The target was the autoproteolytic subunit of the error-prone translesion DNA polymerase V from Bacteroidota, or possibly one domain of it.

Target sequence: MEEALKRRVLDIALPFVNTSIPAGFPTPALDYQEEEIDLSRILQPNPNSSFIIKVKGDSMTDANIPDGCMAVVDRSIRPGTGDIIVAALNGEYTVKRLVKAGRSWVLHPENAFYKPIVITEDCDFQVWGVVTAVIVDMRK

The site lay along the target strand carrying Phe51 to Lys54 and across the neighbouring face, which presented Tyr93, Trp128 and Arg75. The binder was a 77-residue minibinder.

Starting binder sequence: MEEVLREFREALEELRRLDVQVTDLDGREITAEDLEEGGLRPPIIDNIEEGTSARAFRLLFRLFELSDRYREERRRQ

Structure prediction before any mutation:
């Protein structure tokens, strides 16, 4: 009964080659593992607390989070220093690295064109979740 | 449970009025019926515009809270 009430997750079963393959070297046709990999479990280990947001802007490109990508966000993770977070700051959505600098928290962009933002008590700041994975569509 | 579903539908409609897209991985719009069928699959959130971000995030937060409440209430029944 309780197993039937569990959240449905996207069940993507893909063939998985569990070995390293040297670049430019022909590999003999072996039966590598016929195991399947469930991408939804890898990308969203906590599906009940996760959501995906399309990223707008280029402030995180040096962290391989480009404009237009999908970021997997987990609401259940308590954010800490070094985490990339999605947050509301003064009425605006932002994606930044959260960094502790001394006794202050700072939202650090991953693009030198942008300035860090020190979080003060007069900021309207709410963490939405921690980014746990990024998906980039290479064909767009 | 009916009240949670009603509030969930209302929040979705408000998000639609803000032109915020809330879909599943197949591109289908999320509905309250998705909660009934075993819980909310992780939604894809797109098209949050500057100037409405705070309202959009409050509505998204409410959707997730209602989903958690629905799951909790269903488990107790």
């Amino acid at each position: 009964m309780e197993e039937a009430l569990k959240r449905r997750v996207l069940d993507i079963a893909l063939p998985f080659v569990n070995t390293s393959i040297p670049a430019g070297f022909p590999t003999p046709a072996l039966d590598y593992q016929e195991e399947e990999i469930d991408l939804s479990r890898i990308l969203q280990p906590n599906p009940n607390s996760s959501f995906i947001i399309k990223v707008k802007g280029d402030s995180m490109t040096d962290a391989n989070i480009p404009d237009g990508c999908m970021a997997v966000v987990d609401r259940s993770i308590r954010p800490g220093t070094g985490d990339i977070i999605v947050a509301a700051l003064n009425g605006e959505y932002t994606v930044k690295r959260l960094v502790k600098a001394g006794r202050s928290w700072v939202l650090h962009p991953e693009n030198a064109f942008y300035k860090p933002i020190v979080i003060t008590e007069d900021c309207d700041f709410q963490v939405w979740g921690v980014v746990t994975a990024v998906i980039v569509d290479m064909r767009k | 449970m009916e009240e949670v579903l009603r509030e969930f539908r209302e929040a979705l409609e408000e998000l639609r009025r803000l032109d915020v897209q809330v879909t599943d991985l197949d591109g289908r719009e999320i509905t309250a019926e998705d909660l009934e069928e075993g819980g909310l699959r992780p939604p894809i959130i797109d098209n949050i515009e500057e100037g409405t971000s705070a309202r959009a995030f409050r509505l998204l937060f409410r959707l997730f809270e209602l989903s958690d409440r629905y799951r909790e209430e269903r488990r107790r029944q």

At the start, binder residues 43 to 46 ran beside that strand, held by backbone hydrogen bonds, while the binder's third helix covered the aromatic face. Each step edited the best design so far, called the template, and was compared with it. All structures and binding effects here were predicted by computation, and none is an experimental finding.

## Step 1: P42L and F57L

The binder's loop residue Pro42 rested against the target's Gln44, and Phe57, in the third helix, lay on the target's Ile53, Val86, Tyr93 and Trp128. With leucine at both positions, the design was predicted to bind more tightly and became the template.

The pose shifted. Leu42 reached the target's Val9, Pro47, Ser50, Phe51 and Ile52, adding backbone hydrogen bonds to Pro47 and Ser50, while Leu57 met Ala88, Glu92, Tyr93 and Trp128. Replacing proline frees a backbone NH, which may have helped, but neither edit was tested alone.

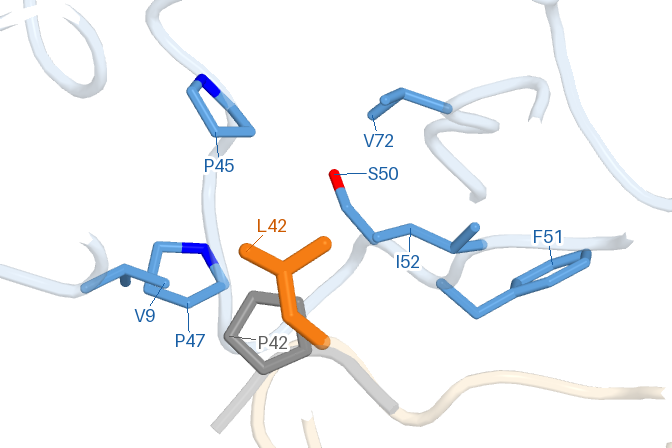
P42L among the target's Val9, Pro47, Phe51 and Ile52, with the old side chain gray, the new one orange and target residues blue. In every panel, a dashed line is a polar contact in that particular model; a bond that most other predictions lack is treated as absent in the text.

## Step 2: I48T and R71L

Ile48, in a binder loop, touched the target's Ile53 and Tyr93. Arg71, in the third helix, hydrogen-bonded to the target's Asn48 and sat near the like charge of Arg75. The pair of edits came out behind in the prediction and was dropped.

In a shifted pose, Thr48 only grazed the target's Lys56, and Leu71 only grazed Asn48. Either the lost hydrophobic contact or the lost hydrogen bonds could have been responsible.

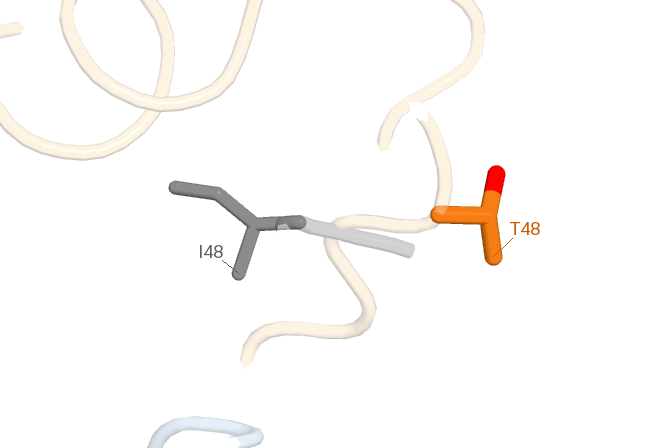
I48T, with the old binder laid onto the new pose and no target residue near enough to draw.

## Step 3: L42Y and F61H

The binder's Leu42 sat among the target's Val9, Pro47 and Ser50 to Ile52, and Phe61, in the third helix, leaned on Gln126 and Trp128. This variant was predicted to bind worse, so the template stood.

Tyr42 touched the target's Leu10 and Gln44 instead, without leucine's backbone hydrogen bonds, and His61 made no lasting contact. The smaller, more polar histidine was probably a poorer partner for tryptophan, though both edits may have contributed.

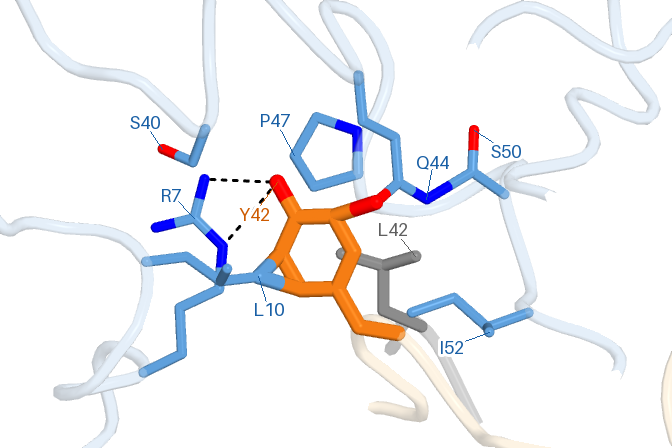
L42Y near the target's Leu10, Gln44, Pro47 and Ile52.

## Step 4: N47Y

Asn47, in the loop after the binder's interface strand, hydrogen-bonded to the target's Lys56. Tyrosine here was predicted to bind far more weakly and was not kept.

The ring lay against the target's Lys54 and Tyr93, but the bond to Lys56 vanished, as did the contacts of the binder's Glu50 with Tyr93 and Thr94. The bulky side chain may have disturbed a loop that suited a small polar residue.

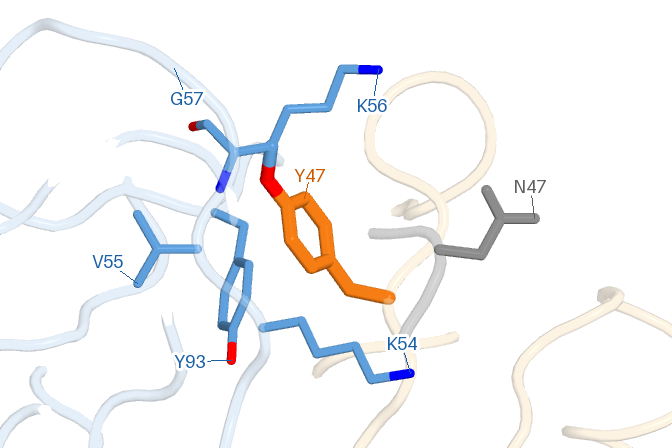
N47Y beside the target's Lys54, Lys56 and Tyr93.

## Step 5: L60E

Leu60, in the binder's third helix, rested on the target's Trp128. With glutamate there, the design came out far behind in the prediction and was discarded.

The binder could no longer be placed reliably. A likely reason is that a carboxylate gives up favourable hydration when pressed into a hydrophobic surface.

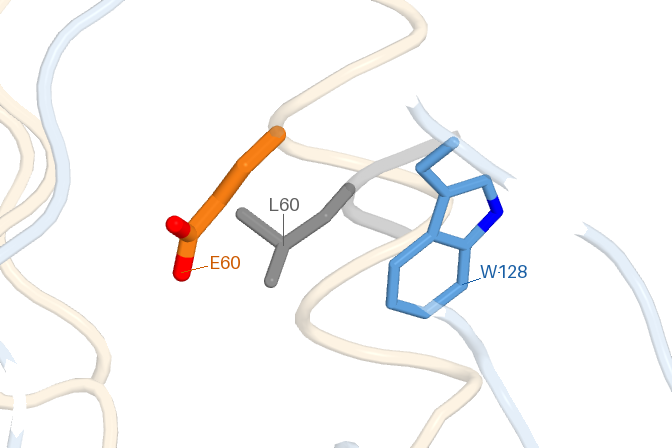
L60E next to the target's Trp128.

## Step 6: D68E

Asp68, further along that helix, formed a salt bridge with the target's Arg75. Lengthening it to glutamate left predicted binding about the same, and the template kept aspartate.

Glu68 made the same salt bridge, while contacts elsewhere were both gained and lost. This pairing apparently tolerated either length of acidic side chain.

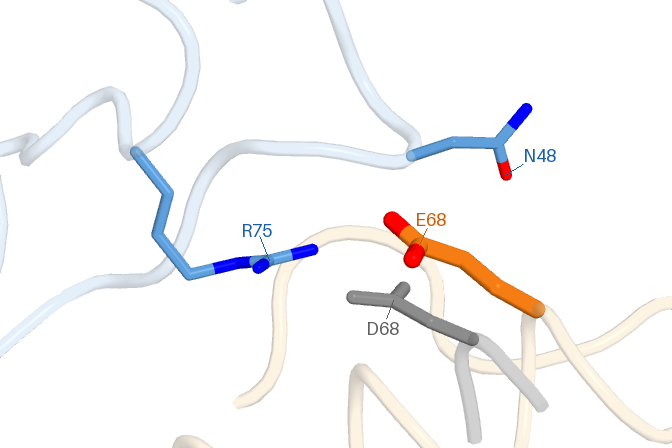
D68E with the target's Asn48 and Arg75.

## Step 7: I48E

The binder's Ile48, lying against the target's Ile53 and Tyr93, became glutamate. The result was predicted to bind more weakly and was set aside.

Glu48 merely brushed the target's Lys56, and the binder's strand lost its hold on Lys54, including backbone hydrogen bonding. The nearby positive charge seemingly offered too little to replace isoleucine's hydrophobic contacts.

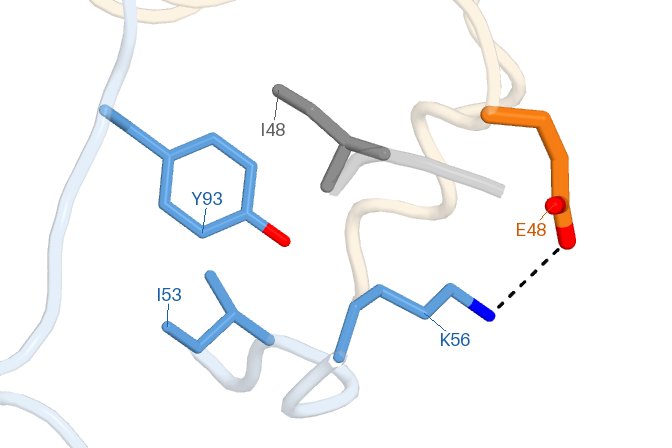
I48E near the target's Ile53, Lys56 and Tyr93.

## Step 8: P43N, I48E and L60M

The binder's loop residue Pro43 lay on the target's Phe51 and made a backbone hydrogen bond with Ile52. Ile48 touched Ile53 and Tyr93, and Leu60 touched Trp128. Together, the edits were predicted to bind far worse, and none was retained.

No dependable arrangement emerged. I48E alone had done less predicted harm, suggesting that the other edits added to it, perhaps by removing proline's rigid ring from Phe51.

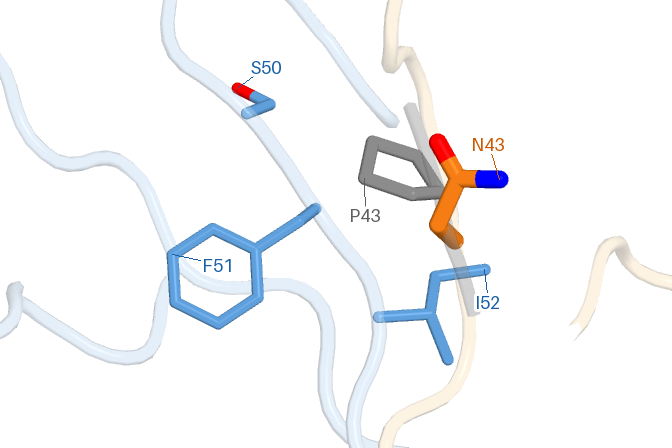
P43N beside the target's Ser50, Phe51 and Ile52.

## Step 9: A11T, L42F and F64K

Ala11, in the binder's first helix, had no regular target contact. Leu42 nestled by the target's Pro47 and Ile52, and Phe64, in the third helix, lay against Phe51 and Arg75. The combination fell far behind in the prediction, leaving the template unchanged.

The binder's position became uncertain. Lysine would have put a positive charge near the target's Arg75 and removed an aromatic partner from Phe51, a plausible cause that was not isolated.

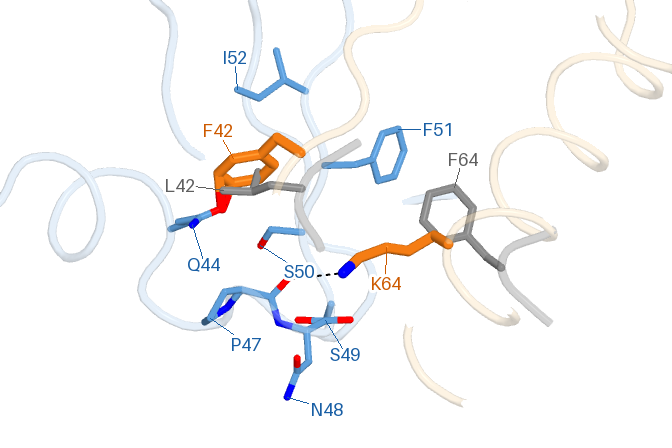
L42F and F64K near the target's Pro47, Asn48, Phe51 and Ile52.

## Step 10: E50P, L57F and R74K

The binder's loop residue Glu50 touched the target's Tyr93, hydrogen-bonded to Thr94 and formed a salt bridge with Lys96. Leu57 met Ala88, Glu92, Tyr93 and Trp128, while Arg74, in the third helix, had no steady partner. This design came out ahead in the prediction and became the template.

The pose moved, and the restored Phe57 sat among the target's Phe51, Ile53, Tyr93 and Trp128. Neither Pro50 nor Lys74 held a contact, but the binder's Ser53 gained a hydrogen bond to the backbone of Gly91, and Arg58 reached Trp128. The ring may have filled the aromatic patch better, or proline may have stiffened the loop; the effects could not be separated.

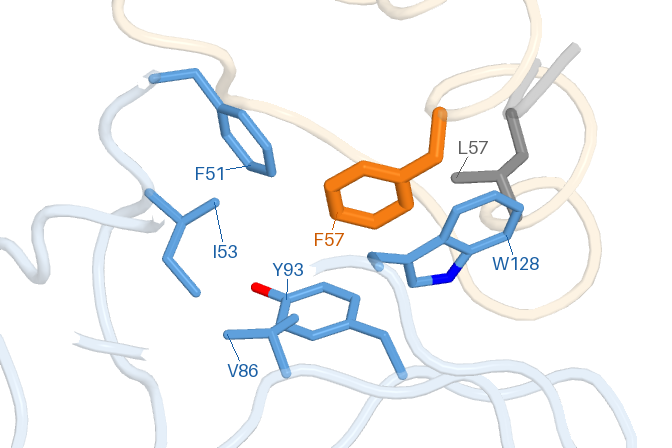
L57F among the target's Phe51, Ile53, Tyr93 and Trp128, with the old binder laid onto the new pose.

## Step 11: L42Y

The binder's Leu42 now touched the target's Leu43, Gln44, Ser50 and Ile52, with its backbone hydrogen-bonded to Gln44. Tyrosine, this time alone, was predicted to bind more weakly, and leucine stayed.

Tyr42 reached further, adding the target's Leu10, Pro47 and Val72 while losing Leu43, and hydrogen-bonded to Gln44's backbone. Such broad contact did not explain the loss, although a compact aliphatic side chain may simply have fitted better.

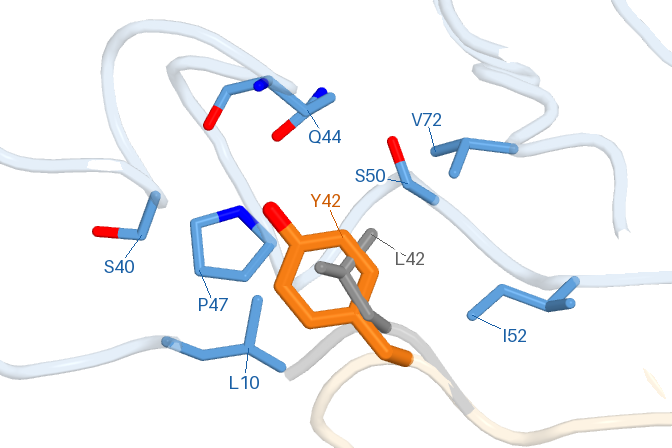
L42Y among the target's Leu10, Gln44, Ile52 and Val72.

## Step 12: L42Q, G51Q and F64N

The binder's Leu42 lay by the target's Leu43 and Ile52, its loop residue Gly51 skimmed Gly91, and Phe64 contacted Asn48, Phe51 and Arg75. With amide side chains at all three positions, the design was predicted to bind far worse and was dropped.

No trustworthy complex was obtained. Making two hydrophobic anchors polar probably hurt, though replacing glycine could also have strained the loop.

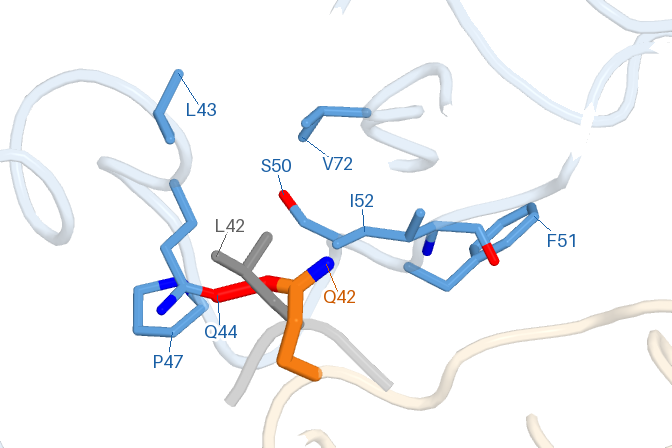
L42Q near the target's Leu43, Gln44, Phe51 and Ile52.

## Step 13: L40R, D46Q and F64Y

In a binder loop, the backbone of Leu40 hydrogen-bonded to the target's Asn48. Asp46, on the strand, formed a salt bridge with Lys54, and Phe64 rested against Asn48, Phe51 and Arg75. The prediction put this variant far behind, and the template remained.

Its placement was again unreliable. Glutamine could not preserve the charge pair, and the arginine or tyrosine's hydroxyl may also have fitted poorly, so no single edit could be blamed.

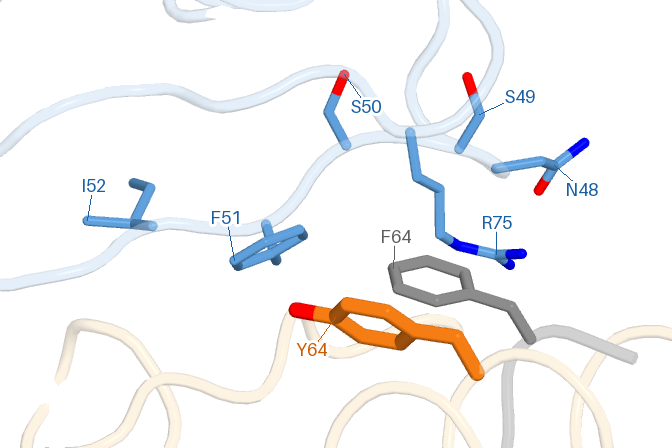
F64Y near the target's Asn48, Phe51 and Arg75.

## Step 14: F57Y

The binder's Phe57 sat among the target's Phe51, Ile53, Tyr93 and Trp128. Adding a hydroxyl gave a design predicted to bind far more weakly, which was not kept.

Tyr57 had the same neighbours, and only the contact between the binder's Ile48 and Tyr93 disappeared, hardly explaining so large a change. Phenylalanine and leucine, both nonpolar, had been accommodated here, so burying an unpaired hydroxyl was a plausible cost.

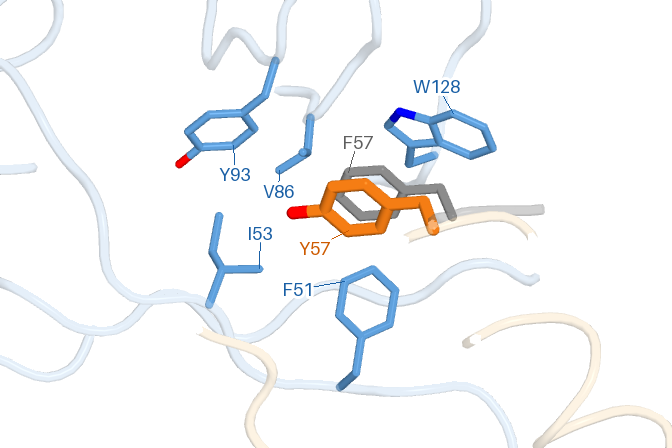
F57Y among the target's Phe51, Ile53, Val86, Tyr93 and Trp128.

## Step 15: P43I and F64N

The binder's Pro43 touched the target's Phe51 and was backbone-bonded to Ile52, while Phe64 touched Asn48, Phe51 and Arg75. The pair came out far behind in the prediction and was discarded.

In a shifted pose, Ile43 kept only the backbone bond and Asn64 only the contact with Arg75. Both had left the target's Phe51, as had the binder's Leu60, suggesting that covering this ring mattered.

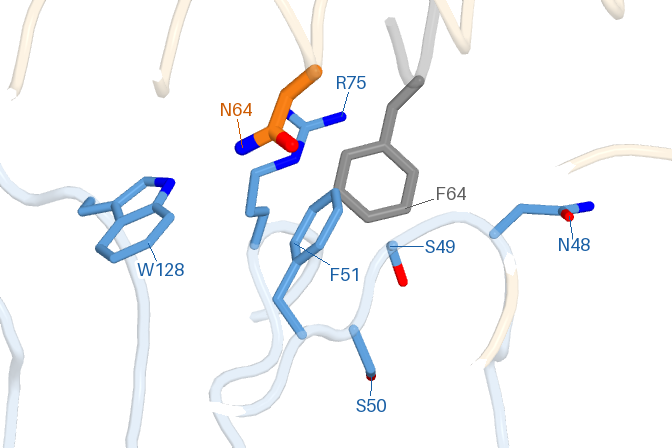
F64N near the target's Asn48, Phe51, Arg75 and Trp128.

## Step 16: A54N

Ala54, early in the binder's third helix, scarcely reached the target's Trp128. With asparagine, the design was predicted to bind better and became the template.

Asn54 settled against Trp128, although the salt bridge between the binder's Asp68 and the target's Arg75 was lost. The longer side chain probably closed a gap beside the tryptophan ring.

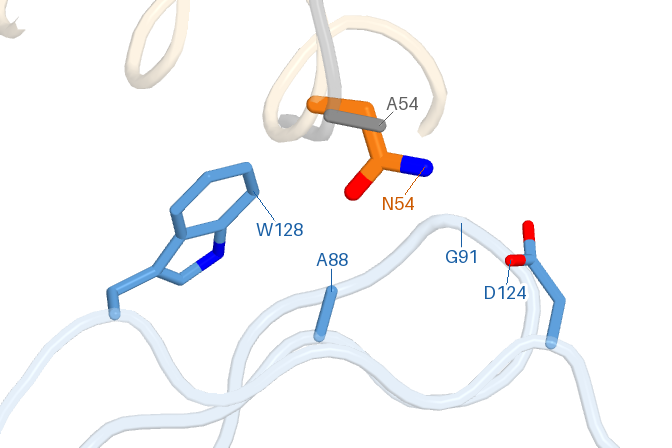
A54N near the target's Ala88, Gly91, Asp124 and Trp128.

## Step 17: I48V

The binder's Ile48 leaned on the target's Tyr93. Shortened to valine, it gave a design predicted to bind more weakly, so isoleucine was retained.

Val48 made no persistent contact, and gains by the binder's Arg41 and Ile45 did not compensate. Like threonine and glutamate, valine left Tyr93, suggesting that this position needed both hydrophobicity and reach.

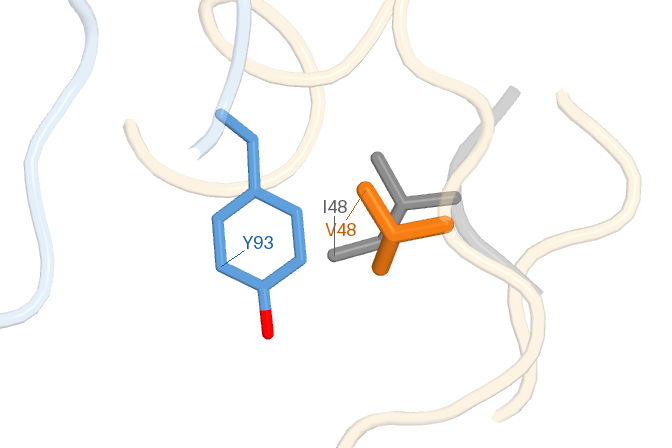
I48V beside the target's Tyr93.

## The final design and its lessons

The best design came from step 16. It carried P42L, E50P, A54N and R74K, with position 57 back at phenylalanine, and was predicted to bind far more tightly than the start, with a confidently modelled interface.

Final binder sequence: MEEVLREFREALEELRRLDVQVTDLDGREITAEDLEEGGLRLPIIDNIEPGTSNRAFRLLFRLFELSDRYREEKRRQ

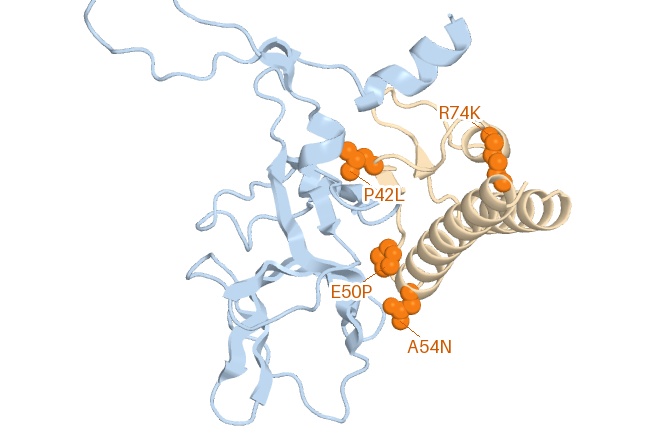
The final complex, with the target pale blue, the binder pale orange and side chains that differ from the start as orange spheres.

The predictions favored a binder that paired its backbone with the target's Ile52 and covered Phe51, Tyr93 and Trp128 with mostly nonpolar side chains. Along the binder's loops and strand, that meant leucine at 42, proline at 43, Ile44 and Ile45 against the target strand, and a full-length isoleucine at 48. On the helix it meant Phe57, Leu60, Phe61 and Phe64, with Asn54 reaching Trp128. The evidence for positions 43, 61 and 64 came only from combined edits.

Polar residues suited the margins, such as the binder's Asp46 by the target's Lys54, a small hydrogen-bonding residue at 47, and Asp68 near Asn48 and Arg75. Salt bridges seemed negotiable, since those from positions 50 and 68 were lost in designs that came out ahead. The predictions argued against a negative charge at 48 or 60, a shorter side chain at 48, and tyrosine at 42, 47 or 57, even where its ring kept or added contacts.